# Mutating a minibinder against 7,8-dihydroneopterin aldolase

The target was 7,8-dihydroneopterin aldolase from Chitinophagaceae.

Target sequence: MLSIYLNNVVFWAYHGLYKEEKITGNEFEVNLRVDYNASRPASFQSIHDTINYVALFKIVQHRMEKATPLLEAIALDIATDILSEFAMAERVIISIKKLNPPIPDFKGSVSVSFEMDRNHFNQAS

Starting binder sequence: MGNEEIKRRLAKQKRRVRESGYTDLFESVDFVEDFLKKHKGKLSNQEQLATPRELHKKQMAFLRKNRDNPEAVELALDIFADVNKQLQAILKQ

In silico complex, binder last:
């Protein structure tokens, strides 16, 4: 089993529950890990032997463009879409970090992390 | 194209700021107006993040300063909604 990562992928987006967040936005950082079974693990001669990280990025990008109150829903949707698109994917681990949230006196970030494997995906379908 | 419409919307928000007397709000409108004047094509990924980040700092400064003035906060959020929409339109060109 192999792993592919998207690391430190940054977006400006308008996710959140508070009106202030939905209007002024925040910076978000996405970290993604996909564990998969390669179709021909001995050679890696074709793009079909591995998961296309450009396709992974586009899934993340398209979902991050849709303003959503809860980061958990974004994480769930991205993990679901990846497992749906790539039959060879066995597990998705995703974190979505909101930088500098509008919390009084708070200097830092908050994040959600979500894990879905093939078994959970099949039960949720 | 959209630049003349963007200019008209920003001019509308400037009139609203002037009529309100909350002159600190000019800073956010002027920021996007100045950015539109200087914008000459597709921005780098860093510029696409840095621009909204800088505008956001200005908007948050106003909201924090005026947190005990509901009239100012409600007006500011309404103005910022349109201003930020115009910035996003510029960034997507």
């Amino acid at each position: 089993m192999l792993s592919i990562y998207l690391n430190n992928v940054v977006f400006w987006a308008y996710h959140g529950l508070y009106k202030e967040e939905k209007i002024t936005g925040n910076e978000f950082e996405v970290n993604l890990r996909v564990d998969y079974n390669a179709s021909r693990p001995a050679s890696f001669q074709s793009i079909h032997d591995t998961i296309n990280y450009v396709a992974l990025f586009k899934i993340v990008q398209h979902r991050m463009e849709k303003a959503t109150p809860l980061l958990e829903a974004i994480a769930l949707d991205i993990a679901t879409d990846i497992l749906s698109e790539f039959a060879m994917a066995e597990r998705v681990i995703i974190s979505i970090k909101k930088l500098n949230p509008p919390i009084p006196d708070f200097k830092g970030s908050v994040s959600v992390s979500f894990e879905m494997d093939r078994n959970h995906f099949n039960q949720a379908s | 194209m959209g630049n003349e419409e963007i200019k008209r919307r920003l001019a509308k928000q400037k009139r609203r700021v002037r009529e309100s007397g909350y002159t600190d709000l000019f800073e956010s409108v002027d920021f996007v107006e100045d950015f539109l004047k200087k914008h000459k094509g597709k921005l780098s990924n860093q510029e696409q993040l840095a621009t909204p980040r800088e505008l956001h700092k200005k908007q948050m400064a106003f909201l924090r300063k005026n947190r005990d003035n509901p009239e100012a906060v409600e007006l500011a959020l309404d103005i910022f909604a349109d201003v930020n929409k115009q910035l996003q339109a510029i960034l997507k060109q």

All structures and changes in binding described here were computed, and none was measured at the bench.

## Step 1: H56Q and A81V

Following H56Q and A81V, the binder was predicted to bind about as strongly as the starting design, which remained the reference. On helix 3, Gln56 copied histidine's packing against target Trp12 and Thr24 and its hydrogen bond to the Gly25 backbone. On helix 4, Val81 met target Ile23 as alanine had. Glutamine has similar reach to histidine and also donates hydrogen bonds, which may explain the tolerance.

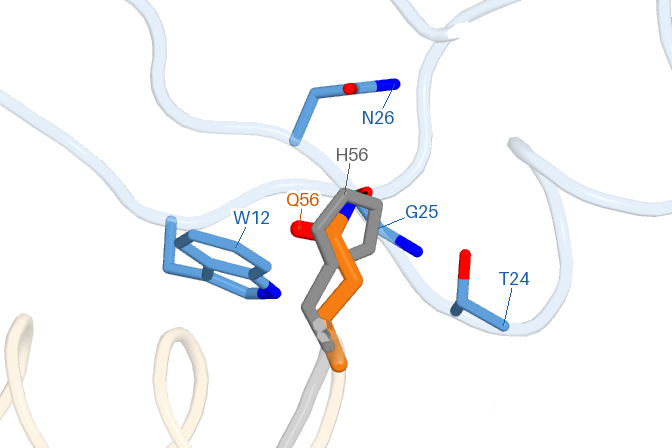
H56Q beside target Trp12, Thr24, Gly25 and Asn26, with the old side chain gray, the new one orange and target residues blue. Throughout, dashed lines are the polar contacts of just the one model drawn; only those that persist from model to model count as bonds in the text.

## Step 2: L77Q and F80Q

With L77Q and F80Q in place, predicted engagement was far worse than for the reference, and both were dropped. On helix 4, Leu77 had rested against target Lys19 and Ile23, while Phe80 grazed Ile23 and Thr24. The mutant could not be placed reliably on the target. Two polar amides may have spoiled the nonpolar cover for Ile23, or disturbed the binder's own packing.

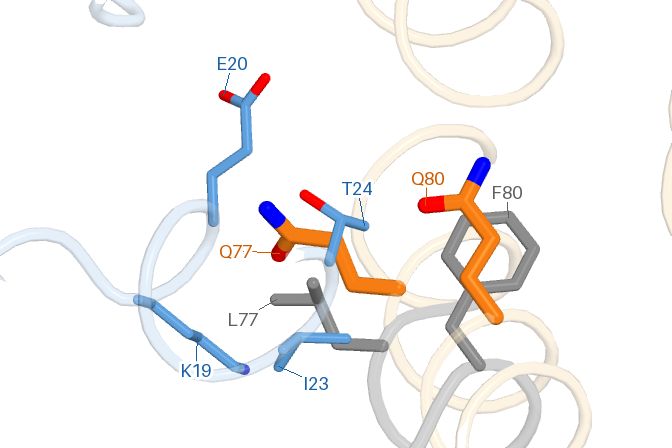
L77Q and F80Q near target Lys19, Glu20, Ile23 and Thr24.

## Step 3: L49G and Q88A

Under L49G and Q88A, predicted affinity fell steeply, so the reference stood. Binder Leu49 had covered target strand residues Val10, Phe11 and Trp12, and binder Gln88 had touched and hydrogen-bonded to target Tyr14. No dependable bound arrangement emerged. Both mutations removed contacting atoms, and glycine could also have loosened helix 3, but their effects could not be separated.

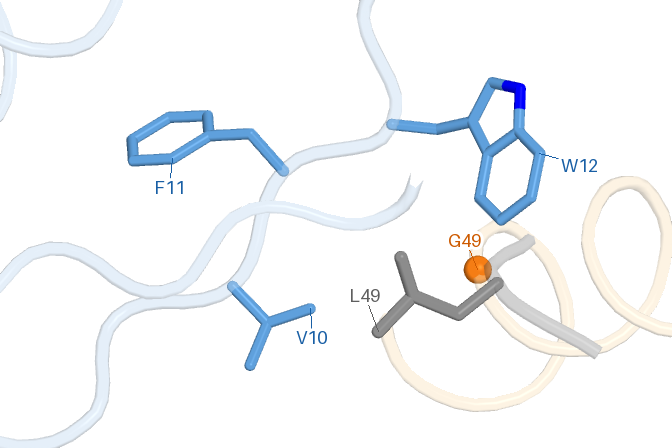
L49G beside target Val10, Phe11 and Trp12.

## Step 4: P52L and L63K

The predicted outcome of P52L and L63K was an improvement in engagement, and this design became the reference. Leu52 kept proline's contact with target Trp12, while Lys63 stayed against target Glu20 and added a salt bridge to it. Some contacts lapsed, including the hydrogen bond from binder Asn84 to the target Ile23 backbone. Removing a proline may have steadied helix 3, and the charge pair may have helped, but neither mutation was tested alone.

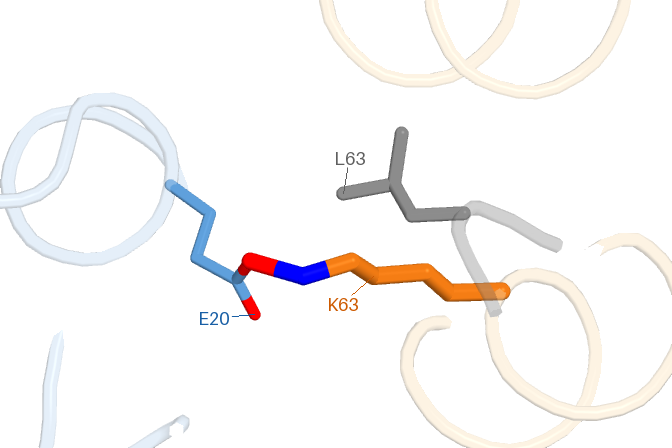
L63K next to target Glu20.

## Step 5: H56R

Following H56R, the binder was predicted to bind more strongly, and the mutation was kept. Arg56 left target Thr24 but preserved the Trp12 contact and Gly25 backbone bond, adding hydrogen bonds to Asn26 and the Asn100 backbone. Its length and multiple donors probably let it reach partners that histidine could not. Binder Met60 also met target Pro102, and binder Asn84 recovered its bond to Ile23.

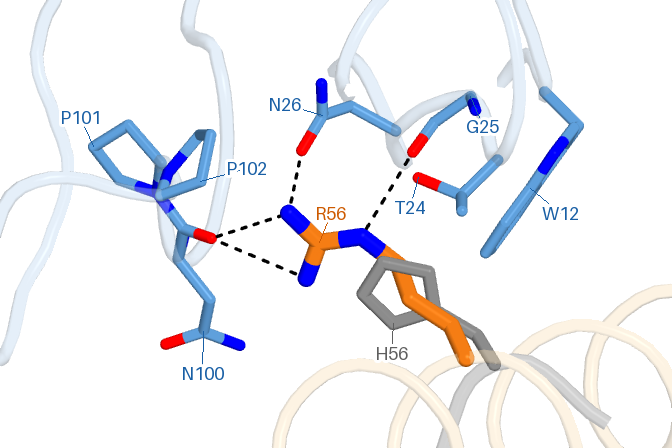
H56R among target Trp12, Gly25, Asn26 and Asn100.

## Step 6: N45Y

With N45Y in place, the target was predicted to be engaged better than by the reference, so Tyr45 was carried forward. Asn45, on helix 3, had lacked a consistent partner on the target. Tyrosine lay against target Phe11 and hydrogen-bonded to the Trp12 backbone. A longer aromatic side chain with a polar tip apparently extended the interface along this strand.

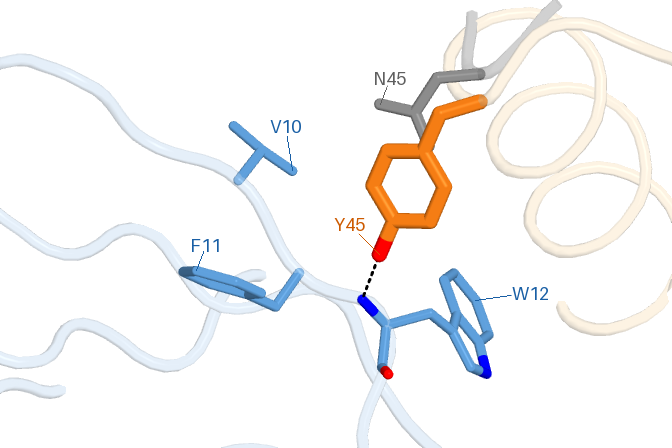
N45Y alongside target Val10, Phe11 and Trp12.

## Step 7: T23D

Under T23D, predicted affinity hardly moved, and the mutation was not retained. Neither threonine nor aspartate at this helix 2 position made lasting contact with the target, so the added negative charge presumably had little to act on.

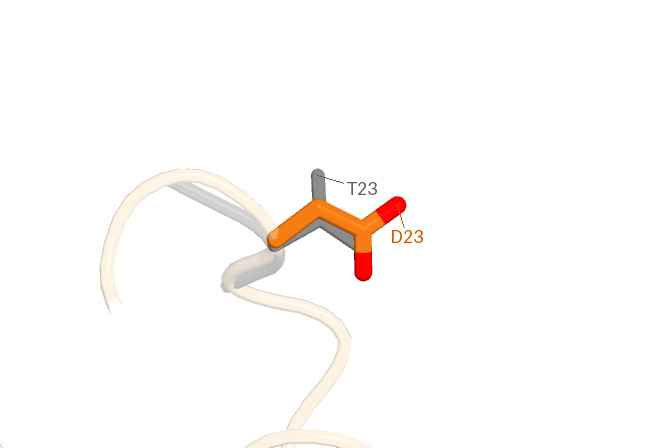
T23D on the binder, with no target residue near enough to draw.

## Step 8: R56T

The computed outcome of R56T was a large loss of engagement, and Arg56 stayed. Threonine still touched target Trp12 but gave up the Asn26 contact and the backbone hydrogen bonds to Gly25 and Asn100. It was probably too short to reach them, and its branched side chain is also less suited to a helix.

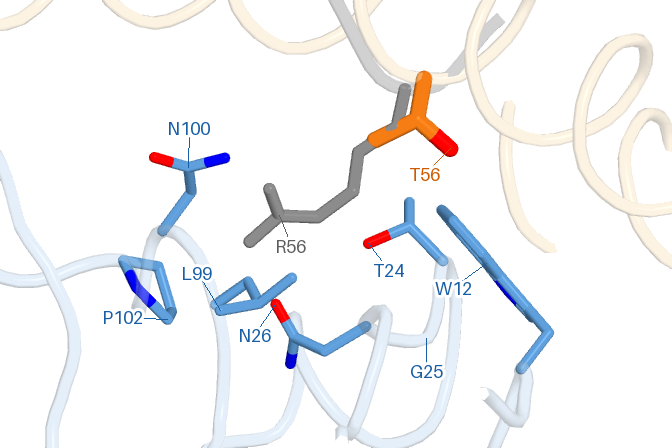
R56T facing target Trp12, Gly25, Asn26 and Asn100.

## Step 9: R53Q and L77M

Following R53Q and L77M, the binder was predicted to bind far more weakly, and the pair was discarded. On helix 3, Gln53 touched target Trp12 but replaced arginine's salt bridge to target Glu27 with a hydrogen bond. Met77 kept leucine's contact with target Ile23 and lost the one with Glu20. Removing the positive charge opposite Glu27 was a plausible cause, although this step did not isolate it.

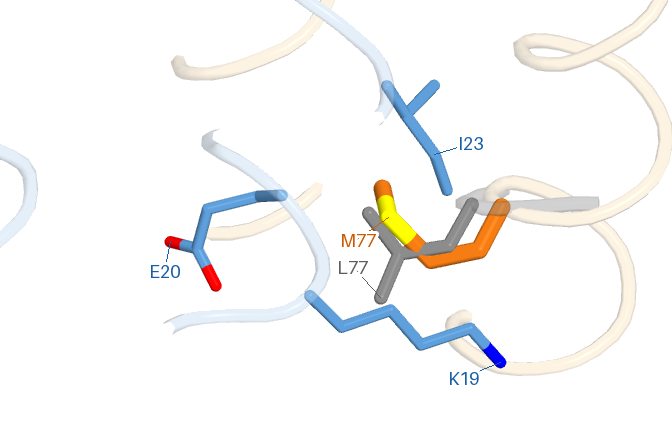
L77M near target Lys19, Glu20 and Ile23.

## Step 10: L52W

With L52W in place, modelled engagement was much worse than for the reference, which kept Leu52. Tryptophan contacted target Trp12 as leucine had, but binder Gln88 lost its hydrogen bond to target Tyr14. The bulky ring may have fitted poorly and shifted the neighbouring interface.

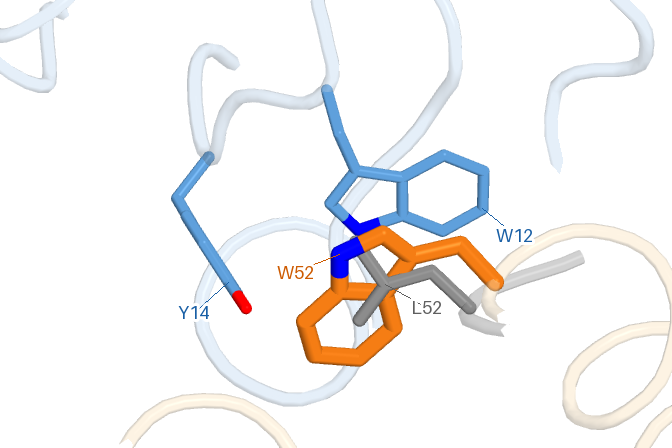
L52W beside target Trp12 and Tyr14.

## Step 11: R56H and L77M

Under R56H and L77M, predicted affinity moved downward, and neither was kept. His56 held target Trp12 and the Gly25 backbone and regained Thr24, but lost Asn26 and Asn100. Met77 preserved leucine's contacts with target Glu20 and Ile23. Given step 5, histidine's shorter reach was the likelier cause. The loss was milder than in step 9, which shared L77M, hinting that R53Q had mattered there.

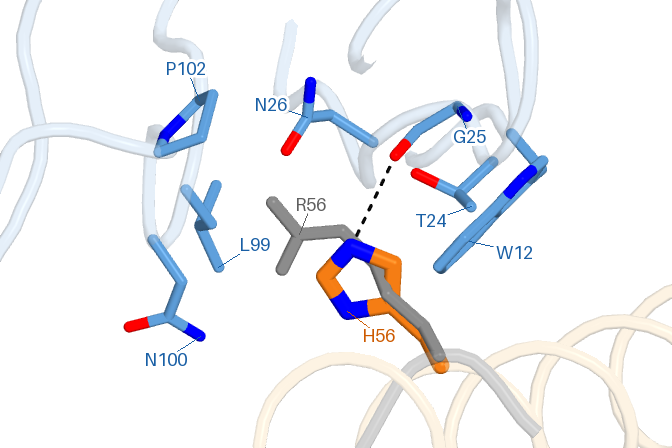
R56H with target Trp12, Thr24, Gly25, Asn26 and Asn100.

## Step 12: R56Y

The predicted outcome of R56Y was essentially no change in engagement, so the reference kept arginine. Tyr56 lost the bond to target Gly25, but lay against Trp12 and Thr24 and hydrogen-bonded to Asn26 and the Asn100 backbone. This suggested that the position depended more on reach and hydrogen bonding than on positive charge.

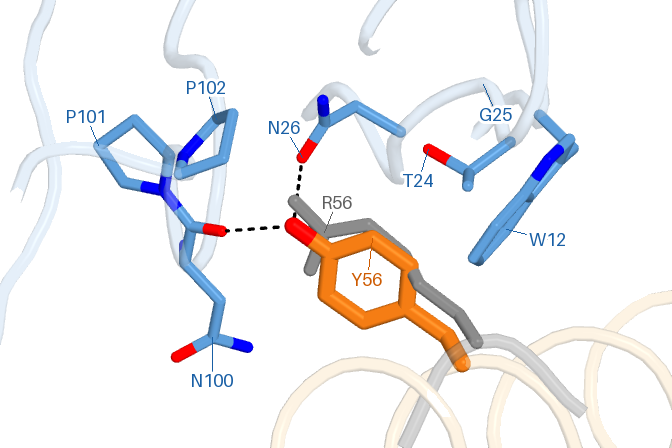
R56Y among target Trp12, Thr24, Asn26 and Asn100.

## Step 13: R56P

Following R56P, the binder was expected to bind much more weakly, and proline was rejected. Of arginine's target partners, only Trp12 remained, and binder Tyr45 also slipped off target Phe11. Proline cannot donate hydrogen bonds and may additionally have distorted the middle of helix 3.

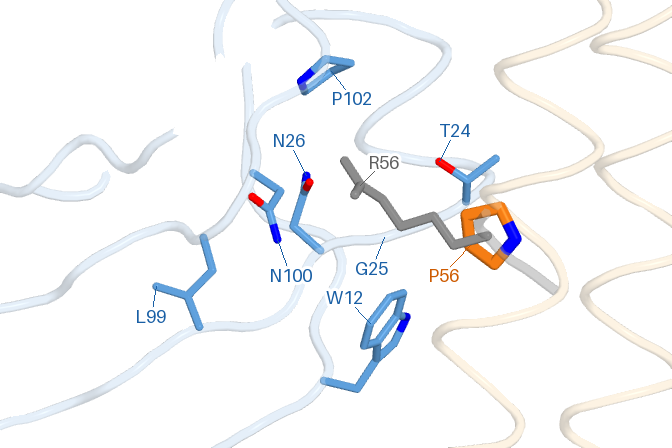
R56P opposite target Trp12, Gly25, Asn26 and Asn100.

## Step 14: R56S

With R56S in place, predicted engagement was worse than for the reference, which stood. Serine touched only target Trp12, apparently too short for arginine's hydrogen bonds. The loss was smaller than with threonine or proline, perhaps because binder Phe80 and Asn84 settled against target Thr24 in partial compensation.

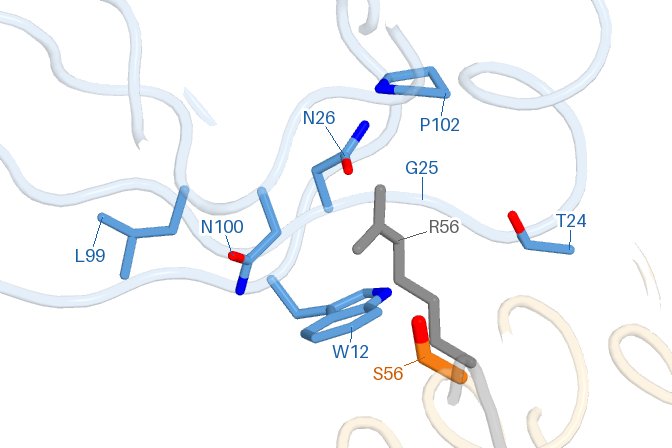
R56S near target Trp12, Thr24, Gly25 and Asn100.

## Step 15: R56N and A81Y

Under R56N and A81Y, computed affinity dropped sharply, and both were set aside. Asn56 retained target Trp12 but made neither of arginine's backbone bonds, suggesting that polarity without length was insufficient. Tyr81 contacted target Ile23 as alanine had. Whether its extra bulk added to the loss could not be determined.

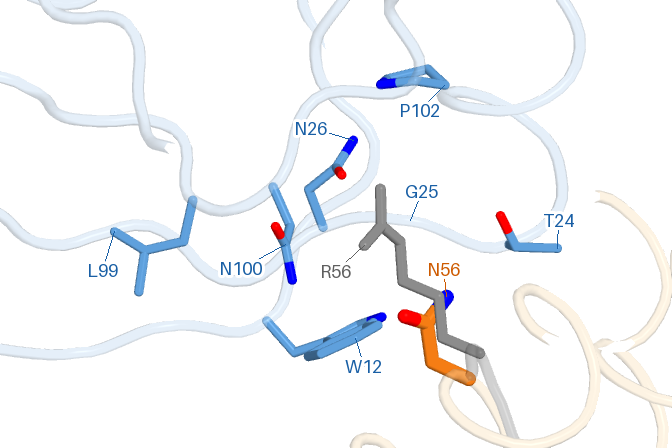
R56N beside target Trp12, Gly25, Asn26 and Asn100.

## Step 16: R53K and M60R

The modelled outcome of R53K and M60R was little change in engagement, and neither was adopted. Lys53 preserved the salt bridge to target Glu27 and touched Trp12. Arg60 kept methionine's contact with target Pro102, adding a salt bridge to Glu20 and hydrogen bonds to Asn26 and the Asn100 backbone. Binder Arg56, however, lost its own bond to Asn100. The two arginines may have competed for that site, offsetting the new contacts.

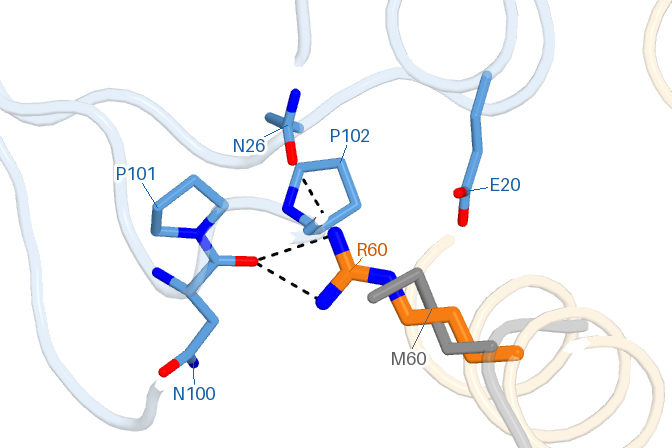
M60R among target Glu20, Asn26, Asn100 and Pro102.

## Step 17: L52T

Following L52T, the binder was predicted to bind far more weakly, so Leu52 remained. Threonine still touched target Trp12, but the hydrogen bond from binder Gln88 to target Tyr14 disappeared, as it had with L52W. Since both a smaller and a larger residue fared badly, leucine's particular shape and its preference for helices probably suited this position.

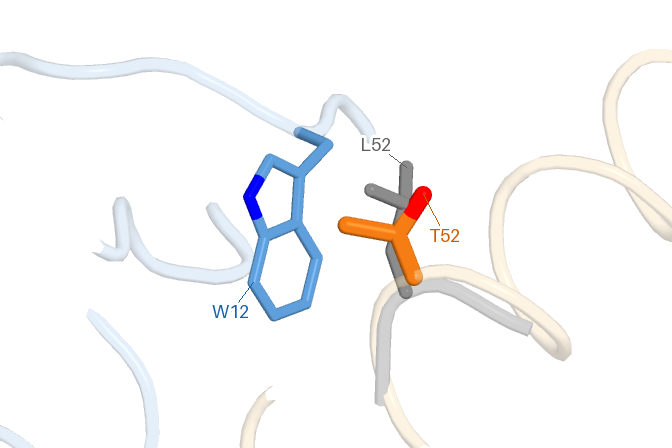
L52T next to target Trp12.

## Step 18: M60Q and K63L

With M60Q and K63L in place, predicted engagement was better, and this design became the reference. Met60 had rested on target Pro102, whereas Gln60 only brushed Pro102 and Glu20. The restored Leu63 touched target Glu20 without lysine's salt bridge. Binder Tyr45 exchanged its Phe11 and Trp12 contacts for a hydrogen bond to the target Val10 backbone, and binder Leu77 regained target Lys19. These contacts did not clearly explain the gain, but the salt bridge at position 63 was evidently dispensable here.

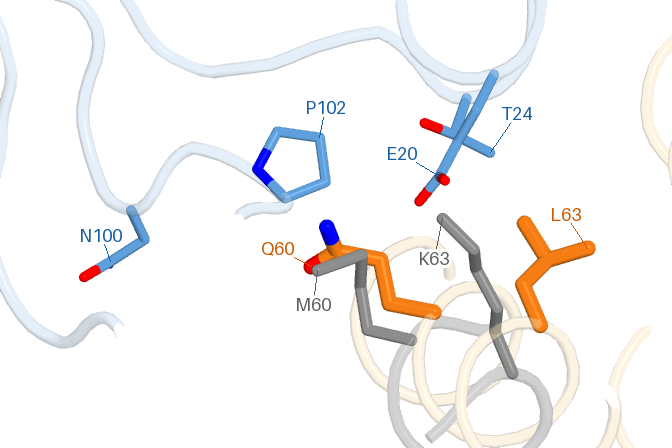
M60Q and K63L near target Glu20, Thr24, Asn100 and Pro102.

## Step 19: R56Q and Q88W

Under R56Q and Q88W, predicted affinity declined, and the pair was dropped. Gln56 kept target Trp12 and the Gly25 backbone bond but lost Asn26 and Asn100. Trp88 maintained the hydrogen bond to target Tyr14 and added contact with Trp12. The reduced reach at position 56 fitted earlier losses, though a cost from Trp88 could not be excluded.

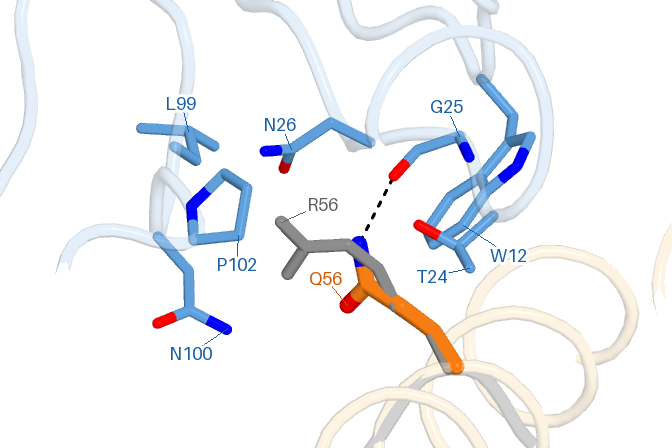
R56Q facing target Trp12, Gly25, Asn26 and Asn100.

## Final design: N45Y, P52L, H56R and M60Q

The best design came from step 18. It was predicted to bind far better than the start, with a confidently modelled interface. Position 63 had returned to its original leucine.

Final binder sequence: MGNEEIKRRLAKQKRRVRESGYTDLFESVDFVEDFLKKHKGKLSYQEQLATLRELRKKQQAFLRKNRDNPEAVELALDIFADVNKQLQAILKQ

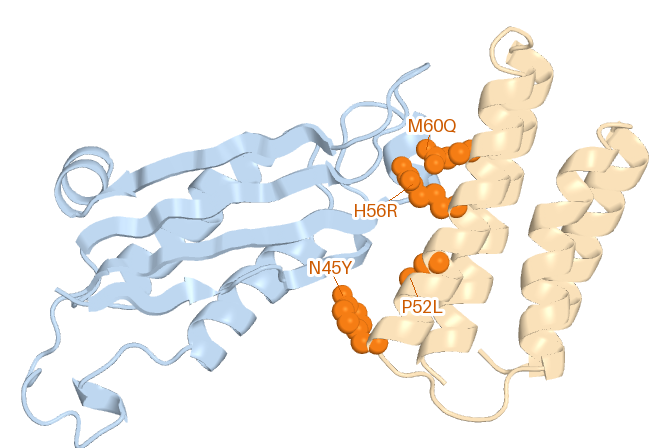
The final complex, with the target pale blue, the binder pale orange and the side chains changed by N45Y, P52L, H56R and M60Q as orange spheres.

## What the predictions favored

Along the target strand from Val10 to Trp12, the predictions favored leucines at binder positions 49 and 52, with a tyrosine at 45 reaching the backbone. Position 56 did best with a long hydrogen-bonding side chain, arginine or tyrosine, spanning target Trp12, Asn26 and Asn100. A positive residue at 53 appeared to suit target Glu27, though that evidence came from paired mutations.

On helix 4, the favored design placed nonpolar Leu77 and Ala81 against target Ile23, while binder Asn84 and Gln88 hydrogen-bonded to the Ile23 backbone and target Tyr14, respectively.

The predictions argued against short residues or proline at 56, tryptophan or threonine at 52, glutamines at both 77 and 80, and trimming 49 and 88 together. Salt bridges to target Glu20 brought no consistent benefit, so an added contact did not by itself mean stronger predicted binding.